Scientist: The target is a Transfer Agent protein from Hyphomicrobiales: MANRLRGEVEAVLDGERRTLCLTLGALAELETALKADDLGALARRFGEGRLKAREAIAVIGAGLRGAGQAVGDDEVAAMRIDGGAAGFVRLVGQLLEATFEGGEA

The starting binder is this nanobody: QVQLQESGGGLVQAGGSLRLSCAASGTISGISLTGWYRQAPGKERELVAGIFPGGLALYADSVKSRFTISRDNAKNTVYLQMNSLKPEDTAVYYCAAREEDSRRYGYWGQGTQVTVSS

A model of the two together, with the target as the first chain:
């Protein structure tokens, strides 16, 4: 079960309930992959509507790996979620909010 | 549908303060991000600040530490406290709201003018 106090989010991907968490390792992975100065810059790009699909896939993949699943970003790109592309936007927003837990970006 | 009504704009001297309010009404349950954009003459509209339902705040670098965004859930109202105002802050300020499954802000207020005189 997901624990929002630990920054965990639950989602149904390909019909399976999965936990995602942007751990410190996942965040470091994202900073390198997205060439972001920090997670705050990523959250600001999301808030401006400038987060690209490839970036969303990277965030979700890092979250799945942070929660212990051995999945690659190519697998994530092929996954289905309720609402399709819109569902992925929702999931990214949930992950960012859970990671910061009411803080500032 | 969501309706947004802004208030609190006006004329203020440099160094002064203003507080903008954005009251939301209608079906607000699917809104994930509410924020403030501004547009100065001849410039593109820019995100100034935004706030998630759980309280996570986002700020443009140009206003960080001077502006504070906050929310009163009981009144369905989002505030932008603007301190240490500069002439460069002169713009029309728009409240905007975004559904959780959208990349774009689908709901906008009418805009309120903020003018900072030197």
């Amino acid at each position: 079960m997901a624990n929002r106090l630990r920054g965990e989010v639950e989602a149904v991907l390909d019909g399976e309930r999965r936990t995602l968490c942007l751990t410190l390792g996942a965040l470091a992975e994202l900073e390198t992959a997205l060439k972001a100065d920090d997670l705050g810059a990523l959250a600001r790009r999301f808030g401006e509507g400038r987060l690209k699909a490839r970036e969303a896939i990277a965030v979700i993949g890092a979250g799945l790996r942070g929660a212990g699943q051995a999945v690659g970003d190519d697998e994530v790109a092929a996954m289905r979620i309720d609402g399709g592309a819109a569902g992925f936007v929702r999931l990214v927003g949930q992950l960012l909010e859970a990671t910061f837990e009411g803080g500032e970006a | 549908q969501v309706q947004l009504q802004e208030s609190g704009g006006g004329l203020v001297q440099a160094g002064g303060s203003l507080r903008l309010s954005c009251a939301a009404s209608g079906t607000i349950s699917g809104i994930s991000l509410t924020g403030w954009y501004r547009q100065a003459p001849g410039k593109e509209r820019e995100l100034v600040a935004g706030i998630f339902p759980g309280g996570l705040a986002l700020y443009a670098d140009s206003v960080k530490s001077r502006f504070t965004i906050s929310r009163d859930n009981a009144k369905n109202t989002v505030y932008l406290q603007m301190n240490s105002l500069k002439p460069e802050d002169t713009a029309v300020y728009y409240c905007a709201a975004r559904e959780e499954d959208s990349r774009r802000y689908g709901y906008w207020g009418q805009g309120t003018q903020v003018t900072v005189s030197s």

Where do they meet?

Colleague: On a mostly helical surface that includes target Ala43, Phe46 and Gly47 and a second stretch from Ala86 to Phe100. The binder mainly uses its CDR2 and CDR3 loops. Numbering runs sequentially along each chain, without an antibody scheme. Every structure and outcome here is computed, not measured.

Scientist: Binder Leu58 rests on target Ala43, and binder Glu100 on target Arg90. Is binding predicted to be lost with Leu58Asn/Glu100Pro?

Colleague: Yes, predicted binding declines sharply, and no reliable pose emerges. Asparagine may give up a hydrophobic contact, or proline may distort CDR3.

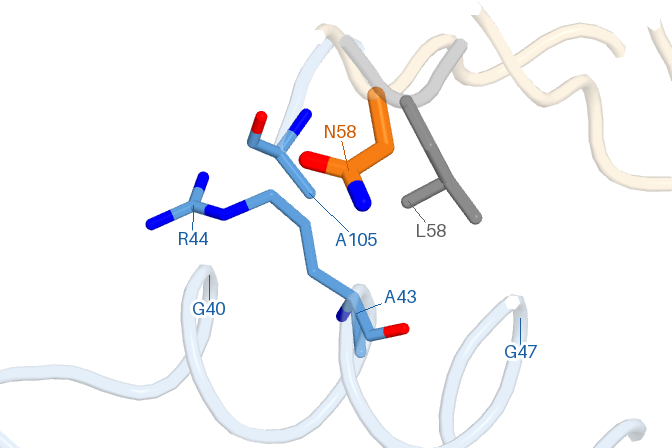
Leu58Asn overlaid on the earlier pose near target Ala43 and Arg44, with the old side chain gray, the new one orange and target residues blue. In every panel, a dashed line is a polar contact in that particular model; the text follows the consensus of the predictions, so the two can differ.

Scientist: Binder Leu33 touches target Gly47, and binder Arg103 touches target Val89. How does Leu33Phe/Arg103Lys fare against the running best, still the starting design?

Colleague: It fares far worse, with no dependable placement predicted. The ring may crowd the target backbone, though the lysine could also contribute.

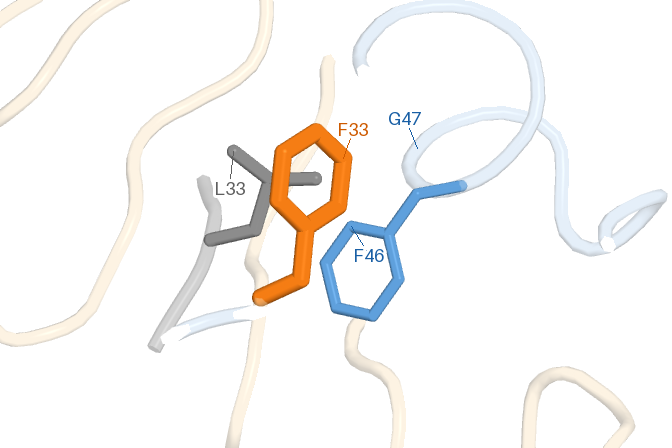
Leu33Phe beside target Phe46 and Gly47.

Scientist: Choose a label for Leu33Ile/Arg98Lys/Asp101Asn: beneficial, detrimental or neutral. Binder Leu33 meets target Gly47, binder Arg98 hydrogen-bonds to the backbone of target Phe46 and Gly47, and binder Asp101 touches target Ala86.

Colleague: Strongly detrimental in the prediction, and the pose is uncertain. Lysine may be unable to reproduce arginine's spread of hydrogen bonds, but the three edits can't be separated.

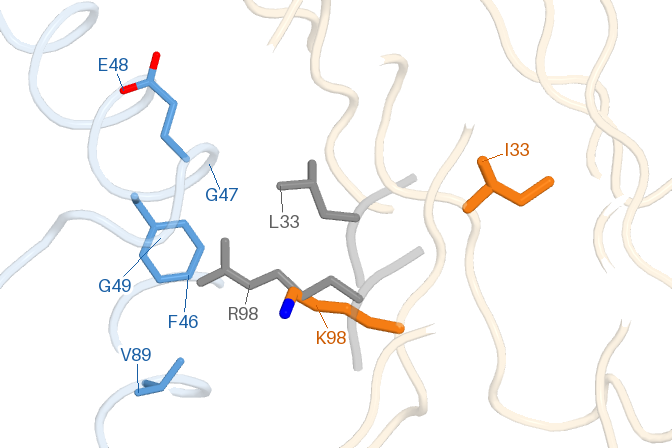
Arg98Lys and Leu33Ile overlaid on the earlier pose near target Phe46 and Gly47.

Scientist: Binder Pro53 grazes target Glu97, while binder Asp101 sits on target Ala86. Does Pro53Leu/Asp101Trp lose predicted binding?

Colleague: Yes, it is expected to fall steeply. There is no trustworthy pose to inspect, but tryptophan may be too bulky beside the target helix.

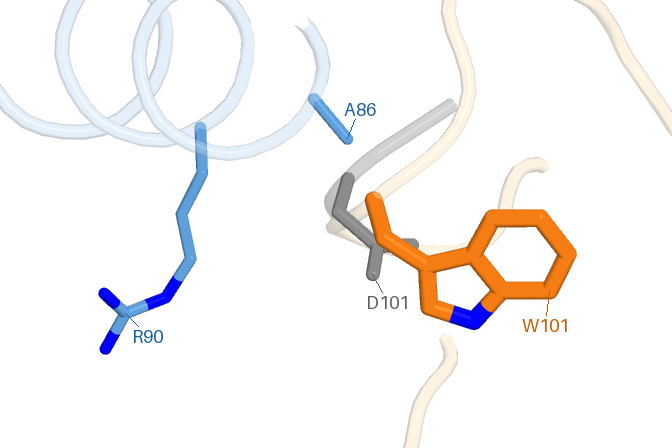
Asp101Trp beside target Ala86 and Arg90.

Scientist: How does Leu58Ala/Arg98Glu/Asp101Phe compare? In order, the old residues contact the target at Ala43, the Phe46 and Gly47 backbone, and Ala86.

Colleague: It is predicted to fare much worse and finds no convincing position. Glutamate can't donate arginine's hydrogen bonds and alanine offers little packing, so either could be responsible, as could the added ring.

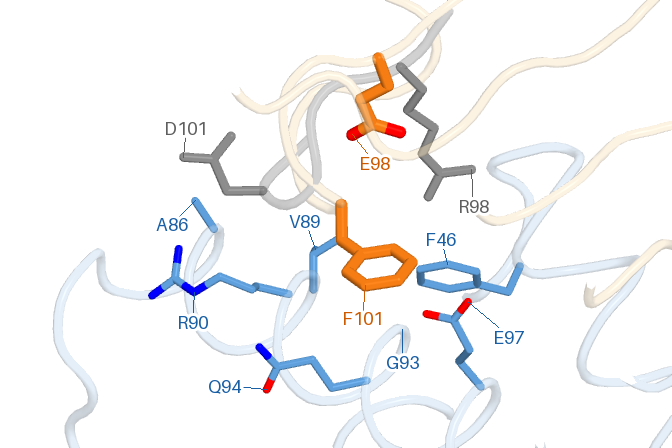
Asp101Phe and Arg98Glu overlaid on the earlier pose near target Phe46, Ala86 and Arg90.

Scientist: Binder Phe52 lies against target Phe46, Gly93 and Glu97, and binder Leu58 against target Ala43. Which label fits Phe52Tyr/Leu58Arg?

Colleague: Detrimental, by a wide predicted margin, with no settled pose. The hydroxyl may lack room, and the arginine may repel target Arg44. The starting design remains the running best.

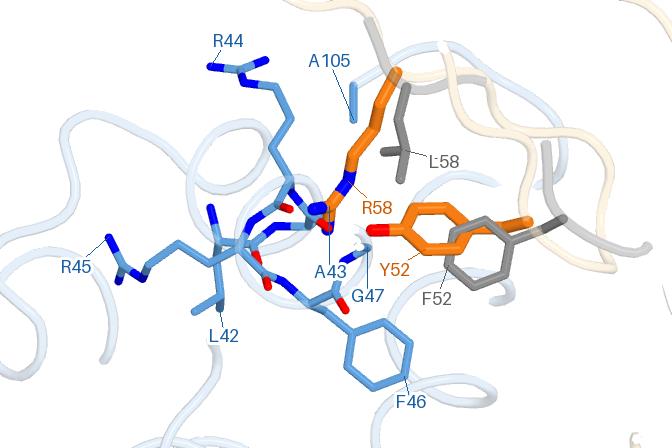
Phe52Tyr and Leu58Arg overlaid on the earlier pose near target Ala43, Arg44 and Phe46.

Scientist: Is predicted binding lost with Pro53Lys/Leu58Phe? The proline just brushes target Glu97, and the leucine covers target Ala43.

Colleague: No, a gain is predicted, and this becomes the running best. Binder Phe58 spans target Ala43, Arg44 and Gly47, while binder Lys53 hardly reaches target Glu97. That suggests the broad ring helps by covering more helix, although neither edit is tested alone. Elsewhere, binder Leu56 picks up target Leu96, and binder Glu100 hydrogen-bonds to target Gln94.

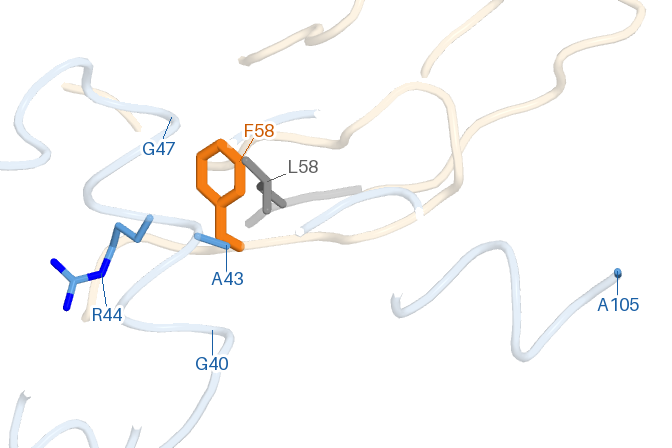
Leu58Phe beside target Ala43, Arg44 and Gly47.

Scientist: Gly54His/Phe58Trp replaces that ring, along with a glycine whose backbone hydrogen-bonds to target Glu97. How does it fare?

Colleague: Worse in the prediction, so it isn't kept. Tryptophan touches the same three target residues, so its extra bulk seems to add little. Histidine meets target Glu101, but the bond to Glu97 is gone, which may be the cost. Binder Glu100 also loses its hydrogen bond, though binder Asp101 gains a salt bridge to target Arg90.

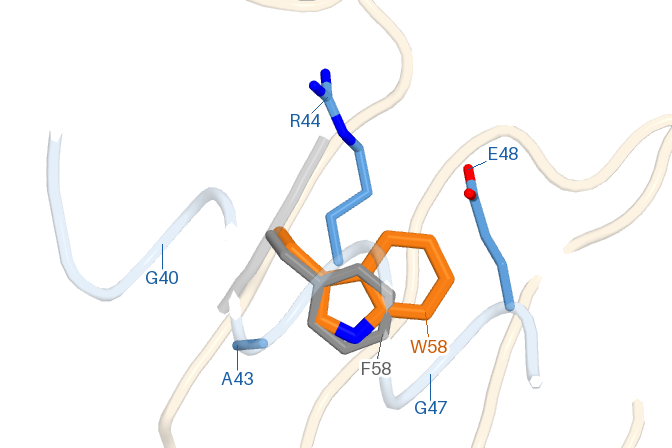
Phe58Trp beside target Ala43, Arg44 and Gly47.

Scientist: Binder Leu56 nestles against target Leu96 and Phe100, and binder Arg98 still holds the target backbone. What label does Leu56Phe/Arg98Tyr get?

Colleague: Heavily detrimental as modelled, with no reliable pose. Rigid rings may fit poorly here, and tyrosine probably can't replace both of arginine's backbone contacts.

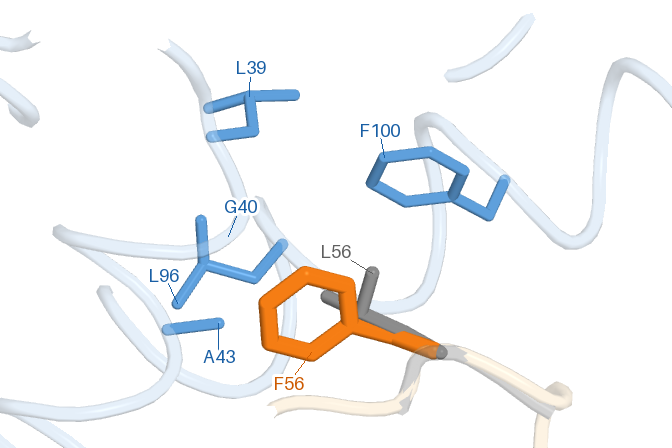
Leu56Phe overlaid on the earlier pose near target Leu39, Leu96 and Phe100.

Scientist: Is binding expected to drop with Arg98Leu/Asp101Thr? The arginine bonds to target Phe46 and Gly47, and the aspartate touches target Ala86.

Colleague: Yes, predicted binding drops greatly, and the binder shifts. Its Leu98 has no stable contact, and its Thr101 only skims target Arg90. The backbone bonds from binder Gly54 to target Glu97 and binder Tyr59 to target Arg44 also go. Arginine plausibly anchors the pose, though it never changes alone.

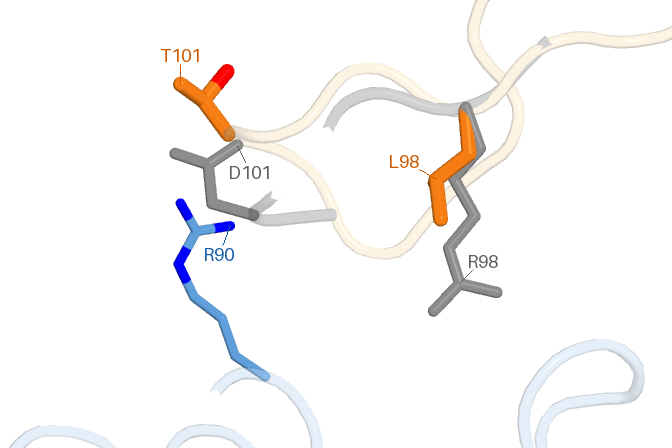
Arg98Leu and Asp101Thr with target Arg90, the old binder overlaid on the new pose.

Scientist: Binder Leu33 contacts target Gly47, and binder Phe52 contacts target Phe46 and Glu97. How does Leu33Phe/Phe52Ile do?

Colleague: Far worse, with no credible complex predicted. Both designs carrying binder Phe33 do poorly, consistent with crowding, but losing the ring at 52 could matter as much.

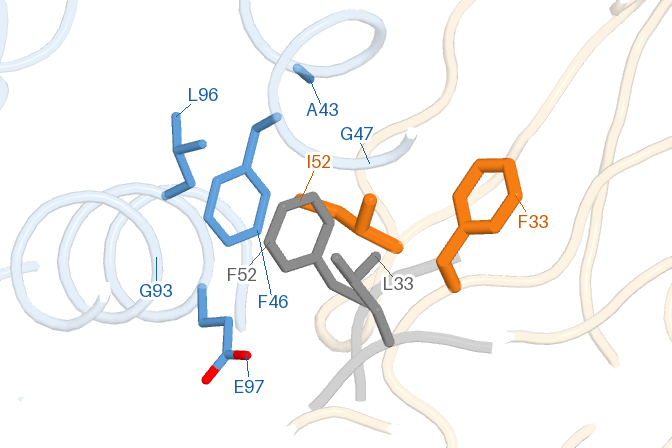
Phe52Ile and Leu33Phe near target Phe46, Gly47 and Glu97.

Scientist: In the running best, binder Ala57 has no consistent contact, and binder Arg103 touches target Val89. Is Ala57Tyr/Arg103Leu beneficial, detrimental or neutral?

Colleague: Beneficial in the prediction, and both edits carry forward. Binder Leu103 settles among target Phe46, Gly49, Leu51 and Val89, a nonpolar patch that probably suits it better than a charged side chain. Binder Tyr57 forms backbone-to-backbone bonds with target Gly103 and Ala105 and touches Glu104. A salt bridge from binder Lys64 to target Glu104 appears, while one from binder Asp61 to target Arg44 disappears. Either edit could drive the gain.

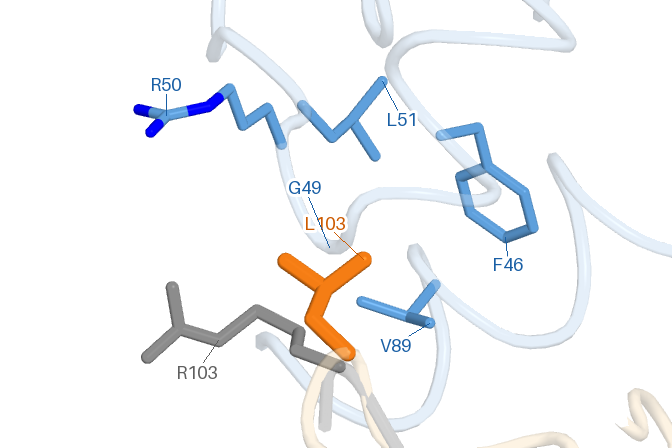
Arg103Leu among target Phe46, Gly49, Leu51 and Val89.

Scientist: Does predicted binding fall with Leu33Ile/Gly54Ser/Tyr57Pro? It replaces that tyrosine, the leucine on target Gly47 and the glycine bonded to target Glu97.

Colleague: No, it is predicted to rise, making this the running best. Binder Ser54 keeps the backbone bond to target Glu97, adds a side-chain bond to it and touches target Glu101. Binder Ile33 meets target Phe46, and binder Pro57 trades tyrosine's contacts for target Phe100. Binder Leu56 also reaches target Leu39 and Ala43. A closer fit to the helices may outweigh the contacts lost around target Glu104, but the credit belongs to the set.

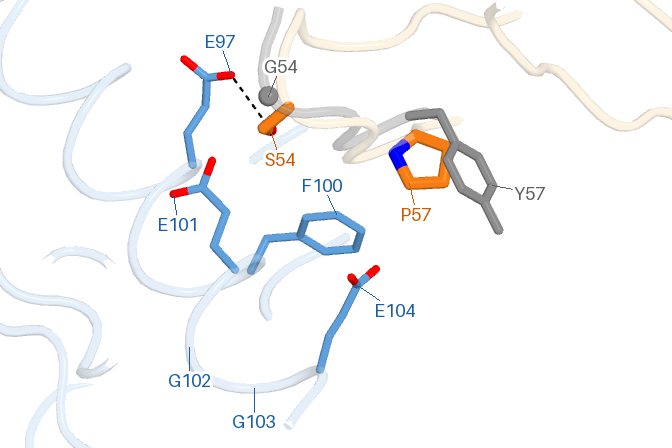
Gly54Ser and Tyr57Pro near target Glu97, Phe100 and Glu101.

Scientist: How does Ser54Val/Gly55Tyr fare? The serine has those bonds to target Glu97, and the glycine lightly brushes target Phe100.

Colleague: It fares worse as modelled. Valine still touches target Glu97 and Glu101 but makes neither hydrogen bond, and tyrosine finds no lasting partner. Binder Leu56 also loses target Leu39 and Leu96. The acidic spot seems to prefer a small residue that keeps the bonding intact.

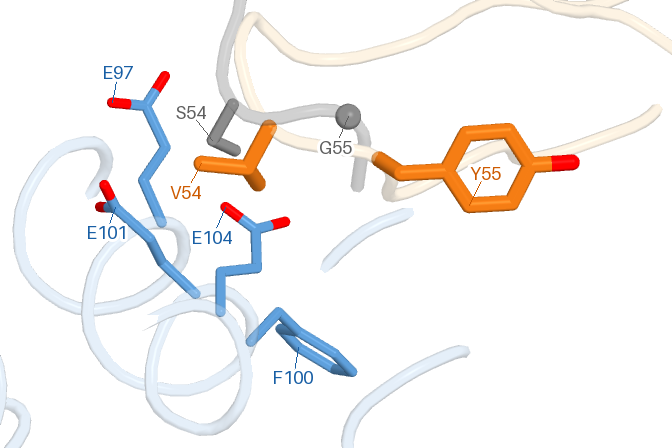
Ser54Val and Gly55Tyr near target Glu97, Phe100 and Glu101.

Scientist: Binder Leu56 sits among target Leu39, Ala43, Leu96 and Phe100, and binder Glu100 now forms a salt bridge with target Arg90. Your label for Leu56Trp/Glu100Tyr?

Colleague: Severely detrimental, by prediction. Tryptophan touches target Gly40, Ala43 and Phe100 but neither leucine, perhaps because it is too large to tuck in. Tyrosine exchanges the salt bridge for a hydrogen bond to target Glu97, while binder Ser54 loses one to that residue. Both edits may hurt.

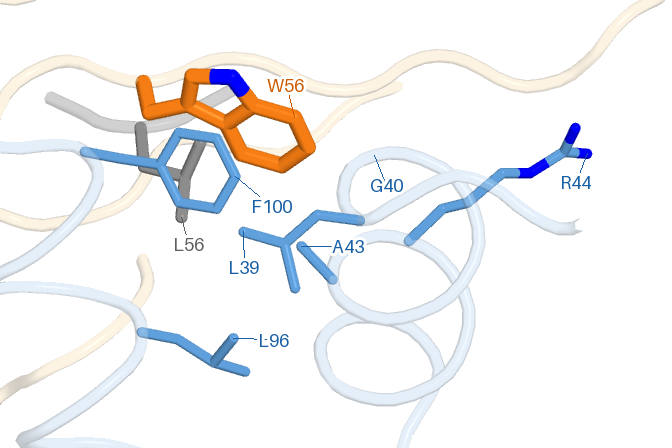
Leu56Trp near target Leu39, Ala43, Leu96 and Phe100.

Scientist: Is modelled binding lost with Phe52Leu/Phe58Leu/Asp101Thr? On the target, the first ring touches Ala43, Phe46 and Glu97, the second Ala43, Arg44 and Gly47, and the aspartate Ala86.

Colleague: Yes, a large loss is predicted, and the placement becomes unreliable. Two leucines probably cover less surface than two rings, though threonine may share the blame.

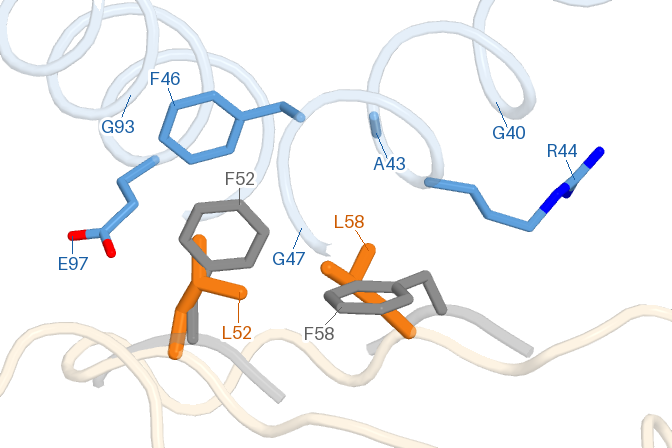
Phe58Leu and Phe52Leu near target Ala43, Arg44, Phe46 and Glu97.

Scientist: Phe52Met/Tyr105Thr replaces the same ring at 52 and a tyrosine that rests on target Gly47 and bonds to its backbone. How does it compare with the running best?

Colleague: The prediction is far worse. Methionine reaches target Phe46, Gly93, Leu96 and Glu97, but threonine has no regular contact. Binder Glu100 loses its salt bridge, binder Asp101 leaves target Ala86, and binder Leu103 leaves target Phe46. Threonine may be too short to hold CDR3 in place, though methionine's effect isn't isolated.

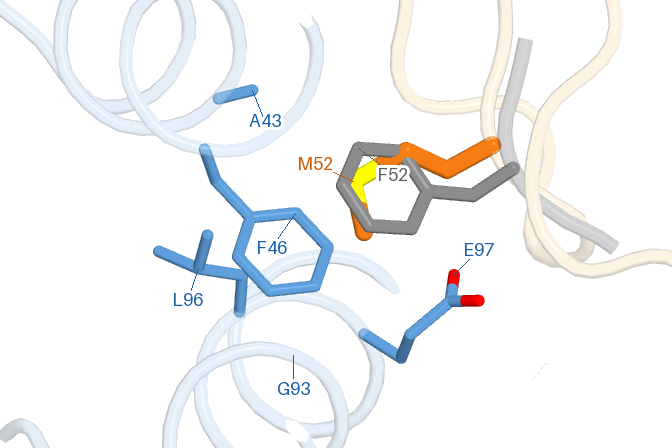
Phe52Met near target Phe46, Gly93, Leu96 and Glu97.

Scientist: Which design is best overall?

Colleague: The one carrying Leu33Ile/Pro53Lys/Gly54Ser/Ala57Pro/Leu58Phe/Arg103Leu relative to the start. It is predicted to be far better than the starting design, with a confidently modelled interface: QVQLQESGGGLVQAGGSLRLSCAASGTISGISITGWYRQAPGKERELVAGIFKSGLPFYADSVKSRFTISRDNAKNTVYLQMNSLKPEDTAVYYCAAREEDSLRYGYWGQGTQVTVSS

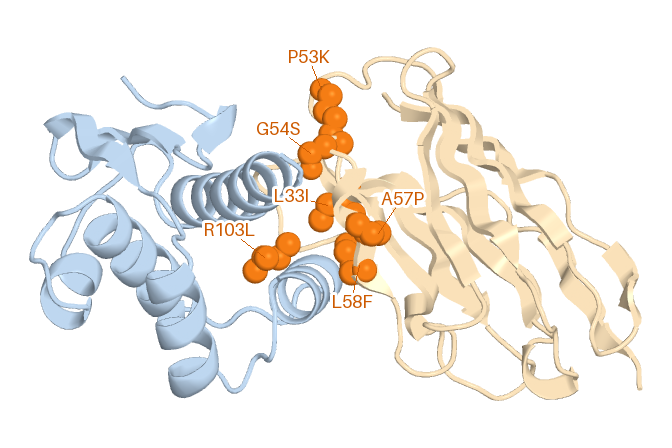
The whole final complex, with the target pale blue, the binder pale orange and side chains that differ from the start as orange spheres.

Scientist: So what does this target want from a binder?

Colleague: The predictions favor well-fitted hydrophobic side chains. On the binder, that means phenylalanines at 52 and 58 over the target stretch from Ala43 to Gly47, Ile33 and Leu103 around target Phe46, and Leu56 and Pro57 by target Phe100. They also favor polar anchors: binder Arg98 and Tyr105 on the target backbone around Gly47, binder Ser54 on target Glu97, and binder Glu100 and Asp61 paired with target Arg90 and Arg44, respectively.

Since the edits come in groups, these preferences are inferences. The predictions argue against replacing binder Phe52, Arg98, Glu100, Asp101 or Tyr105, against rings at 33 or 56, against residues larger than serine at 54, and against small, polar or oversized side chains at 58.